Scientist: The target is the NH3-dependent NAD+ synthetase from Pseudomonas, and the binder is a 65-residue helical miniprotein.

Target sequence: MQAVQREIAQQLKVQAPFKDQAALEAEVARRVAFIQDCLRNSGLKTLVLGISGGVDSLTAGLLAQRAVQELRASTGDEAYRFIAVRLPYETQFDEHDAQASVDFIEPDERHTVNIGPAVKALANEVAAFEGKAAASRDFVLGNTKARMRMVAQYTIAGAAGGLVIGTDHAAEAVISTPLH

Starting binder: MEREVANQLFAALIDALKKSNGKNKEDLKWLFLLLFLWIQYFRNSDDPEDRKLGREFDKELFRLL

Predicted starting complex, target first:
């Protein structure tokens, strides 16, 4: 892979990196503008995103922070802000990547909300249903964790008067609005 | 064929990222966004080999952080 990439890059230094760069820059600008339009149309000024340590959440965080920084600059309104939230289940093996992502994004605010206690409490209250279906305990618990992370994000957004960015839609810059 | 163009663009953007030398963090964020958009086409492809290539690009990009 790297040897092939280096050979190709040498062949392309004369030709390639600028052919599509303008299109890529326009797409970044379009995604930033979409986020800004969502904020303006909602009347809300805060974005909330869960940072999982993957490229999708990192990219969404960079877009979100750029969107609010540009709105502050163009409007003079300092209330436009971005909140990045790490949502570990106790200790996670990829937690270092989530912290590195937040450090790189440099969000206006950063928080850590451990979902472990809430997930464990729910699992205990519904223990009577364990084993009724073919799905394993680990599969069901994994889905509960994912849903609890969304509950945490929507709770933070509700308290802060903000919009949650959906990580499944981060590549397309789609924002999920909390139900009211 | 689109793999060859994407490999070429990815290599050029990685080279630009390395040349920025970490001194201009806003430039790094911008270059990262450009690289991610290019990777996205591979990650969202119907072709399993494209999706595999996109995952390899993700790893390489994160290694540079």
């Amino acid at each position: 892979m790297q040897a092939v990439q280096r050979e190709i890059a040498q062949q392309l230094k004369v030709q390639a990196p600028f052919k599509d760069q303008a299109a890529l820059e326009a797409e970044v600008a379009r995604r930033v503008a979409f986020i800004q339009d969502c904020l303006r149309n909602s009347g809300l000024k805060t974005l909330v995103l869960g940072i999982s340590g993957g490229v999708d959440s990192l990219t969404a965080g960079l877009l979100a922070q750029r969107a609010v920084q540009e709105l502050r600059a163009s409007t003079g309104d300092e209330a436009y802000r971005f909140i990045a939230v790490r949502l570990p289940y106790e200790t996670q093996f990829d937690e270092h990547d989530a912290q590195a992502s937040v450090d790189f994004i440099e969000p206006d605010e950063r928080h850590t909300v451990n979902i472990g206690p809430a997930v464990k409490a729910l699992a205990n209250e519904v223990a009577a249903f364990e084993g009724k279906a073919a799905a394993s305990r680990d599969f069901v618990l994994g889905n509960t964790k994912a849903r609890m992370r969304m509950v945490a994000q929507y709770t933070i957004a509700g308290a802060a008067g903000g919009l949650v960015i959906g990580t499944d839609h981060a590549a397309e810059a789609v924002i999920s609005t909390p139900l009211h | 064929m689109e793999r060859e163009v994407a490999n070429q663009l990815f290599a050029a953007l990685i080279d630009a990222l390395k040349k920025s030398n970490g001194k201009n963090k806003e430039d790094l964020k911008w270059l990262f966004l450009l690289l991610f958009l290019w990777i996205q086409y591979f990650r969202n492809s119907d072709d399993p080999e494209d999706r595999k290539l996109g995952r390899e690009f993700d790893k390489e990009l994160f290694r540079l952080l």

What does the site look like?

Colleague: It is mostly helical. The target's Leu24, Val28, Val55, Leu58, Leu62 and Phe104 offer nonpolar surface, bordered by charged residues such as Arg31, Asp56 and Glu106. The binder lays its second helix across them. All the structures and binding effects here come from computation, with no measurement behind them.

Scientist: Call the best binder so far the parent. What happens with Phe36→Pro/Leu37→Arg?

Colleague: That variant is predicted to be strongly deleterious and has no reliable placement. In the parent, both residues sit in the second helix, Phe36 against the target's Val55, Asp56 and Thr59, and Leu37 against its Leu24, Glu27, Val28 and Arg31. Proline could disrupt the helix, while arginine brings charge to a partly nonpolar patch.

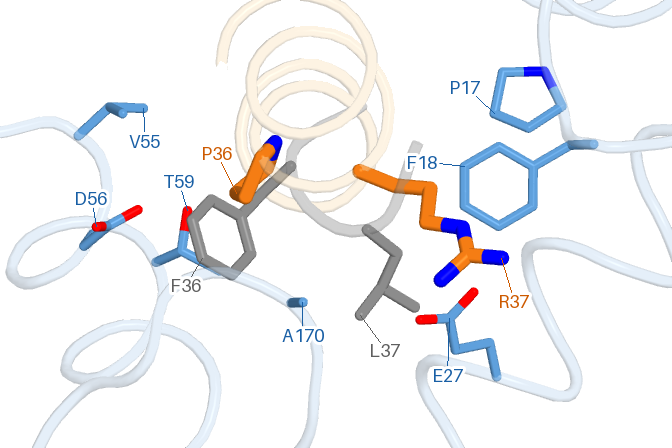
Leu37→Arg and Phe36→Pro near the target's Glu27, Val55 and Thr59, with old side chains gray, new ones orange and target residues blue. These views use one predicted model apiece and draw its polar contacts as dashes; the discussion ignores those that don't recur across predictions.

Scientist: And Glu4→Ala/Phe36→Leu?

Colleague: The modelled interaction gets stronger, making this the parent. Position 4 has no steady contact either way. Leu36 keeps the target's Val55 and Thr59 and trades Asp56 for Leu58, plausibly a better match for a nonpolar side chain. The binder also shifts, and its Lys29 gains a hydrogen bond to the backbone of target Ile105.

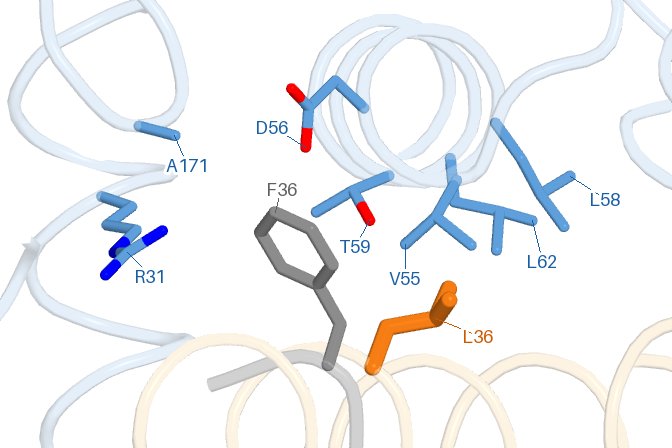
Phe36→Leu among the target's Val55, Asp56, Leu58 and Thr59.

Scientist: What about Ala12→Ser/Phe62→Tyr?

Colleague: It is predicted to be neutral, so the parent stays. Position 12 remains off the interface. In the third helix, Tyr62 hydrogen-bonds to the target's Ser101 and the backbone of Gly53 and Gly54, but loses phenylalanine's contact with target Leu58. The new bonds may merely offset lost packing and the cost of shedding water.

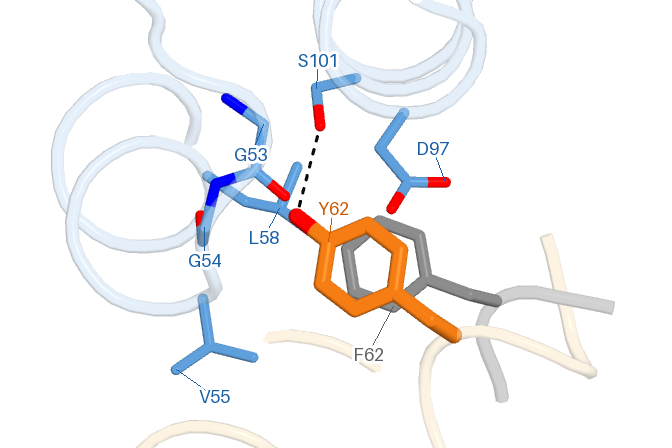
Phe62→Tyr beside the target's Gly53, Gly54 and Ser101.

Scientist: How does Phe32→Tyr/Phe62→Gln fare?

Colleague: It comes out behind in the prediction. Either ring at 32 rests on the target's Phe104, but Gln62 only grazes target Val55, where phenylalanine covers a whole patch. The binder's Asp58 and Leu65 lose their contacts, and its Arg43 loses a salt bridge. I suspect the ring at 62 helps seat the third helix.

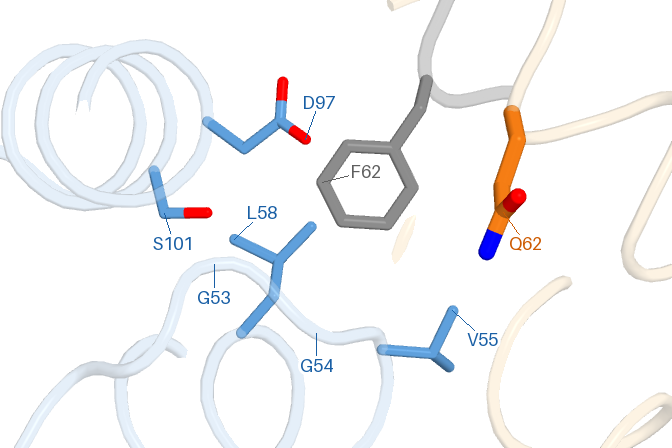
Phe62→Gln near the target's Val55, Leu58 and Asp97.

Scientist: And Leu9→Asn/Asn44→Ile?

Colleague: The calculation is indifferent. Neither original residue holds a steady contact, nor does Ile44. After a shift, Asn9 only brushes the target's Gln11, Leu12 and Pro17.

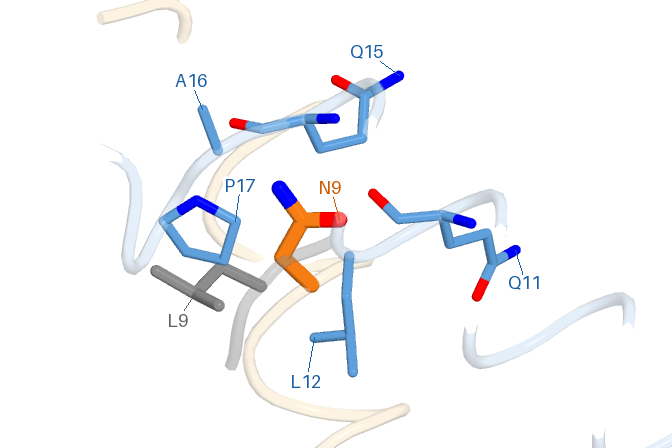
Leu9→Asn near the target's Gln11, Leu12 and Pro17, with the old binder overlaid on the new pose.

Scientist: What does Lys29→Met/Leu36→Arg do?

Colleague: The modelled interaction gets much weaker, with no dependable pose. Methionine cannot reproduce Lys29's salt bridge to target Glu106 or its hydrogen bond to Ile105. Arginine puts a charge where leucine meets the target's Val55 and Leu58. Either mutation could be responsible.

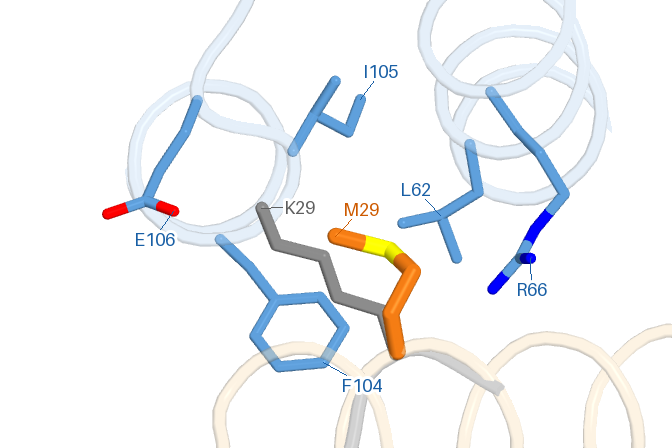
Lys29→Met near the target's Leu62, Ile105 and Glu106, with the variant overlaid on the earlier pose.

Scientist: What about Glu2→Val/Trp38→Phe?

Colleague: It comes out level in the prediction. Position 2 loses only a glancing contact with target Pro17. Phe38 lies against target Leu24 just as tryptophan does, so the larger ring seems dispensable.

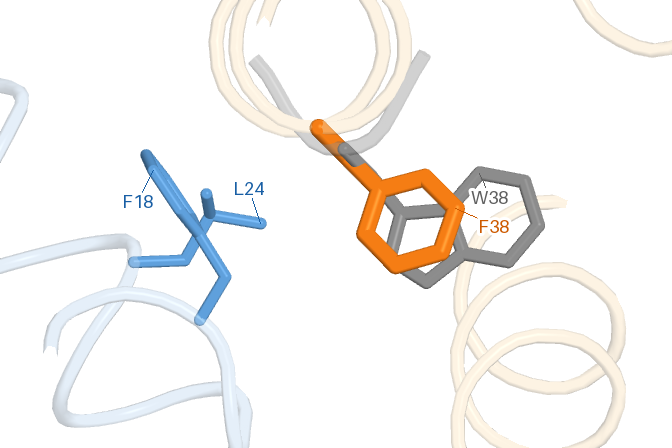
Trp38→Phe beside the target's Phe18 and Leu24.

Scientist: And Lys29→Tyr/Leu34→Met?

Colleague: That variant is disfavored by the calculation. Tyr29 gives up the target's Phe104, Ile105 and Glu106, instead touching Arg66 and hydrogen-bonding to the backbone of Leu62. Met34 keeps target Leu24 but exchanges Glu25 for Gln5. As the binder shifts, its Leu37 leaves the target's Glu27 and Val28, so the cost may be spread along the helix.

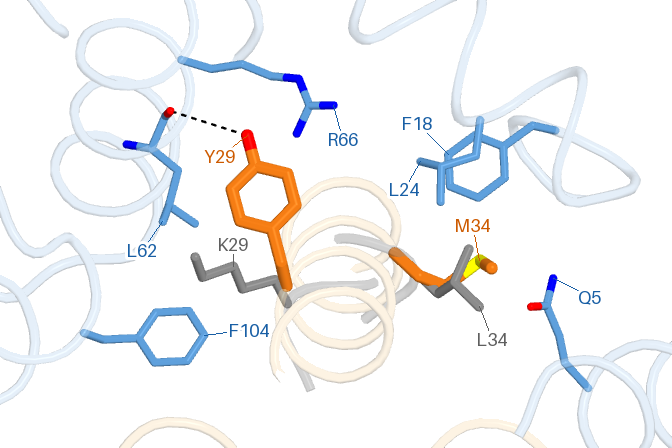
Lys29→Tyr and Leu34→Met near the target's Leu24, Leu62 and Arg66, with the old binder overlaid on the new pose.

Scientist: How about Lys29→His/Arg43→Leu?

Colleague: It comes out ahead in the prediction and becomes the parent, despite losing salt bridges to the target's Glu106 and Asp56. His29 packs against the target's Leu62, Phe104 and Ile105 and hydrogen-bonds to the Phe104 backbone. Leu43 just reaches target Val55. In the shifted pose, the binder's Gln40 bonds to target Asp56, Ile39 meets Val55, and Glu26 no longer sits near the like charge of Glu106. Together, these may outweigh the lost bridges.

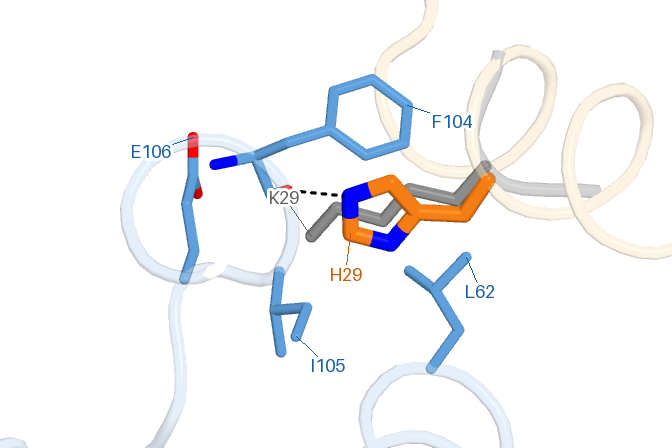
Lys29→His beside the target's Leu62, Phe104, Ile105 and Glu106.

Scientist: What happens with Leu33→Ile/Asp46→Ser?

Colleague: The modelled interaction gets weaker. Loop position 46 has no steady contact, and Ile33 touches the same target residues as leucine: Val28, Leu62 and Leu63. The binder shifts and its Leu37 loses target Val28. Isoleucine's branching near the backbone may fit less well, but the contacts don't settle it.

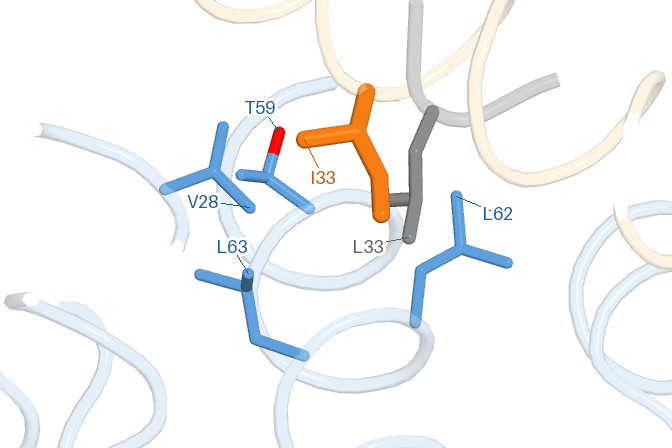
Leu33→Ile among the target's Val28, Leu62 and Leu63.

Scientist: And Ala16→Ser/Trp38→Ile?

Colleague: It is strongly favored by the calculation and takes over as parent. Position 16 stays off the interface. Ile38 keeps target Leu24 but drops tryptophan's contact with Phe18. Meanwhile, the binder's Met1, Leu13 and Leu43 settle against the target's Phe18, Gln21 and Val55, respectively, though Phe62 leaves Gly53 and Gly54. A smaller side chain at 38 may let its neighbors approach, but these contacts hardly explain so large a gain.

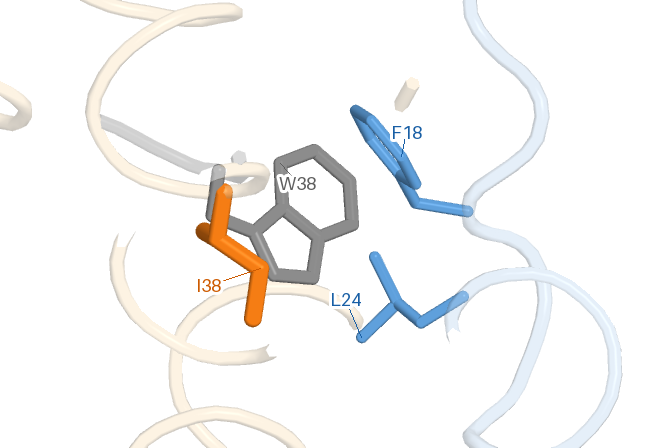
Trp38→Ile beside the target's Phe18 and Leu24.

Scientist: What about Trp30→Leu/Phe62→Tyr?

Colleague: It falls far behind in the prediction. The parent's Trp30 hydrogen-bonds to target Glu25 and lies against Val28 and Arg66. The variant docks differently, with Leu30 skimming the target's Arg31, Asp56, Thr59 and Ala170, and Tyr62 making no steady contact. Since Tyr62 is tolerated in an earlier parent, losing tryptophan is the likelier cause.

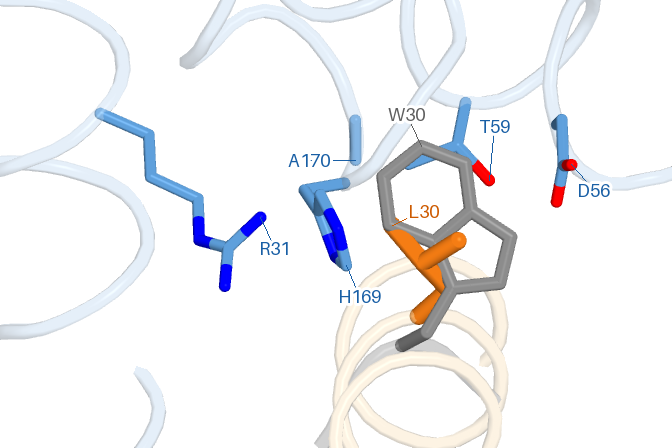
Trp30→Leu near the target's Arg31, Asp56 and Thr59, with the old binder overlaid on the new pose.

Scientist: And Lys25→His/Trp30→Leu?

Colleague: This is also predicted to be strongly deleterious. The binder again docks differently, with Leu30 against target Asp56, and His25 lacks lysine's salt bridge to target Glu106. Both displaced variants lack Trp30, which suggests that its broad ring and hydrogen bond help fix the orientation.

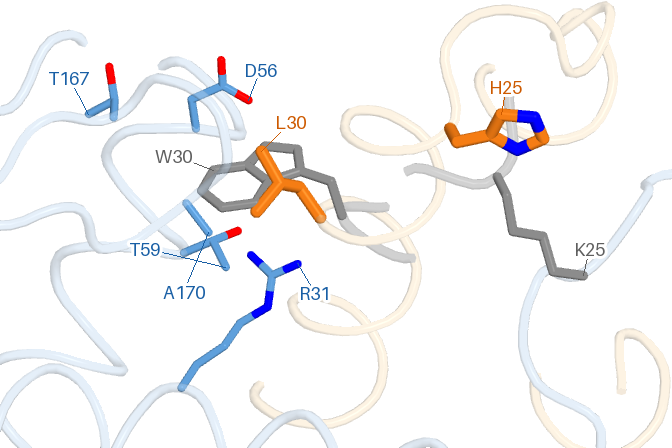
Trp30→Leu and Lys25→His, with the target's Arg31, Asp56 and Thr59 drawn and the old binder overlaid on the new pose.

Scientist: How does Ala12→Ser/Leu31→Lys do?

Colleague: The modelled interaction is essentially unchanged. Neither position steadily touches the target before or after, and the binder's Leu37 loses target Phe18 at no apparent cost.

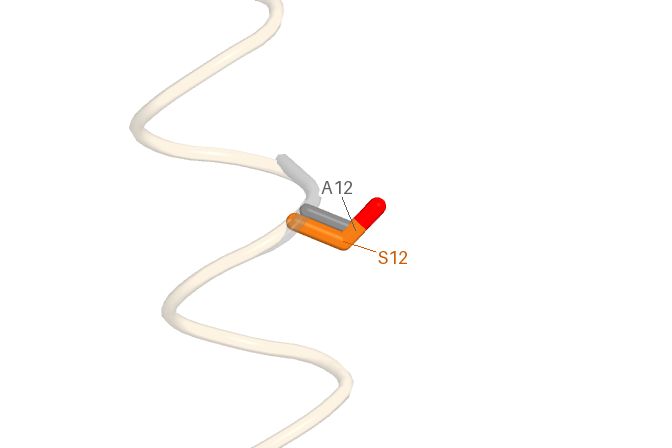
Ala12→Ser, with no target residue near enough to draw.

Scientist: What about Lys25→Phe/Leu37→Asp?

Colleague: The calculation strongly disfavors it and finds no convincing pose. Phenylalanine cannot form the salt bridge to target Glu106. Aspartate replaces leucine's packing against the target's Phe18 and Val28 with a negative charge near Glu27, which probably adds repulsion to the cost of burial.

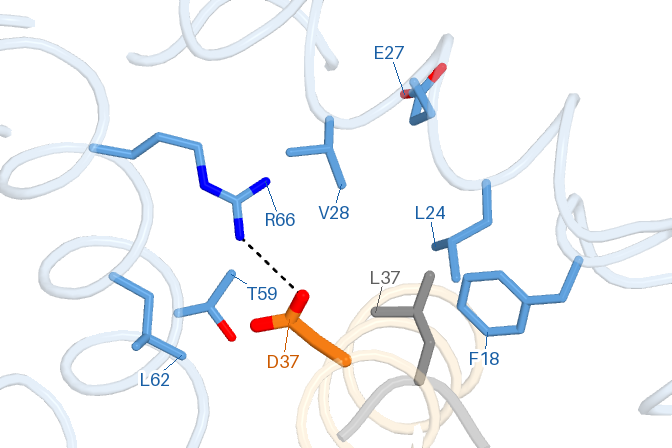
Leu37→Asp near the target's Phe18, Glu27 and Val28.

Scientist: And Gln40→Arg/Phe62→Tyr?

Colleague: The modelled interaction gets far weaker, and the placement is uncertain. The parent's Gln40 hydrogen-bonds to both Arg31 and Asp56 of the target. Glutamine can donate and accept, whereas arginine's side chain only donates and could repel target Arg31. That seems likelier to matter than the added hydroxyl at 62.

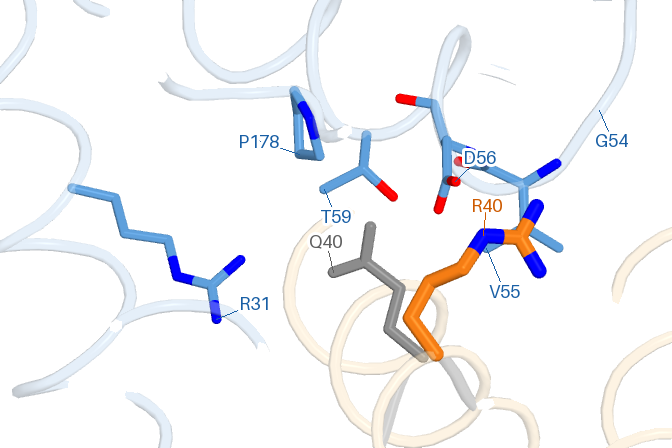
Gln40→Arg near the target's Arg31 and Asp56, with the variant overlaid on the earlier pose.

Scientist: What does Phe62→Tyr/Leu64→Phe give?

Colleague: It is predicted to be neutral. Tyr62 trades packing on the target's Val55 and Leu58 for contact and a hydrogen bond with Asp97, while position 64 stays clear. Tolerance of tyrosine in this parent strengthens the case against Trp30→Leu and Gln40→Arg.

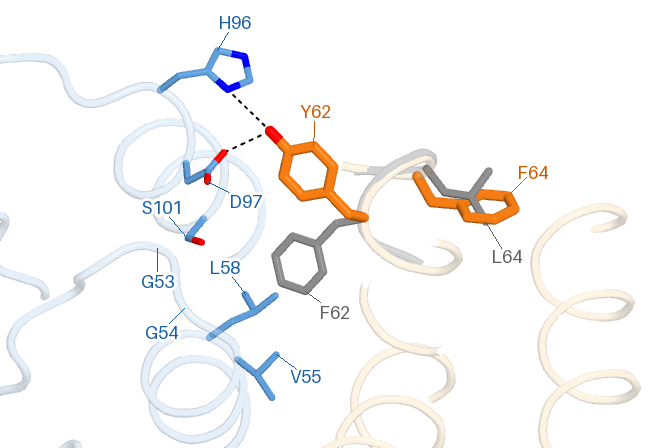
Phe62→Tyr and Leu64→Phe, with the target's Val55, Leu58 and Asp97 drawn.

Scientist: And Leu28→Arg/Leu31→Lys?

Colleague: It comes out even in the prediction. Arg28 only brushes target Phe104, which leucine packs against, and position 31 remains out of contact. The binder's Ile38 and Tyr41 gain contacts while Leu13, Glu26 and Leu37 lose some, perhaps balancing out.

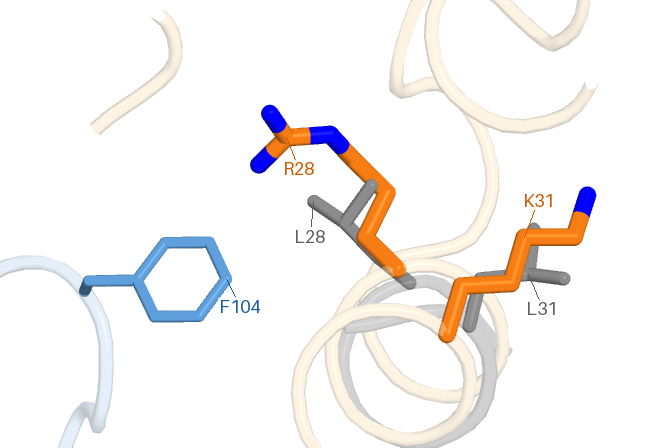
Leu28→Arg and Leu31→Lys, with the target's Phe104 drawn.

Scientist: Which design is best overall?

Colleague: The one carrying Glu4→Ala/Ala16→Ser/Lys29→His/Phe36→Leu/Trp38→Ile/Arg43→Leu. It comes out far ahead of the start in the prediction, with a confidently modelled interface.

Final binder: MERAVANQLFAALIDSLKKSNGKNKEDLHWLFLLLLLIIQYFLNSDDPEDRKLGREFDKELFRLL

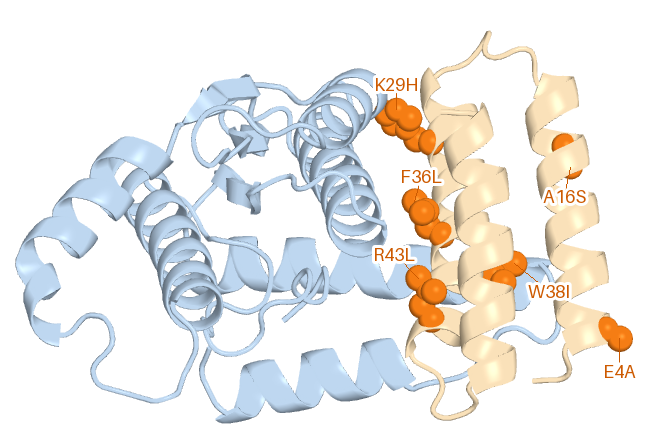
The final complex, with the target pale blue, the binder pale orange and side chains that differ from the start as orange spheres.

Scientist: So what does this target want from a binder?

Colleague: The mutations come in pairs, so individual credit is inferred. The predictions favor a helix with a nonpolar face: leucines at binder positions 33, 36 and 37 over the target's Val28, Val55, Leu58 and Leu62, and isoleucine at 38 against its Leu24. Around that core, they favor Trp30 at target Glu25, His29 at the Phe104 backbone, Gln40 between Arg31 and Asp56, and probably Lys25 opposite Glu106. Binder position 62 accepts phenylalanine or tyrosine, and leucine can stand in for arginine at 43.

They disfavor variants with proline or charge at binder position 36, charge at 37, leucine at 30, arginine at 40 or, less severely, tyrosine at 29, isoleucine at 33 or glutamine at 62. Extra hydrogen bonds or salt bridges do not guarantee stronger predicted binding, and a well-fitting nonpolar core appears to matter more.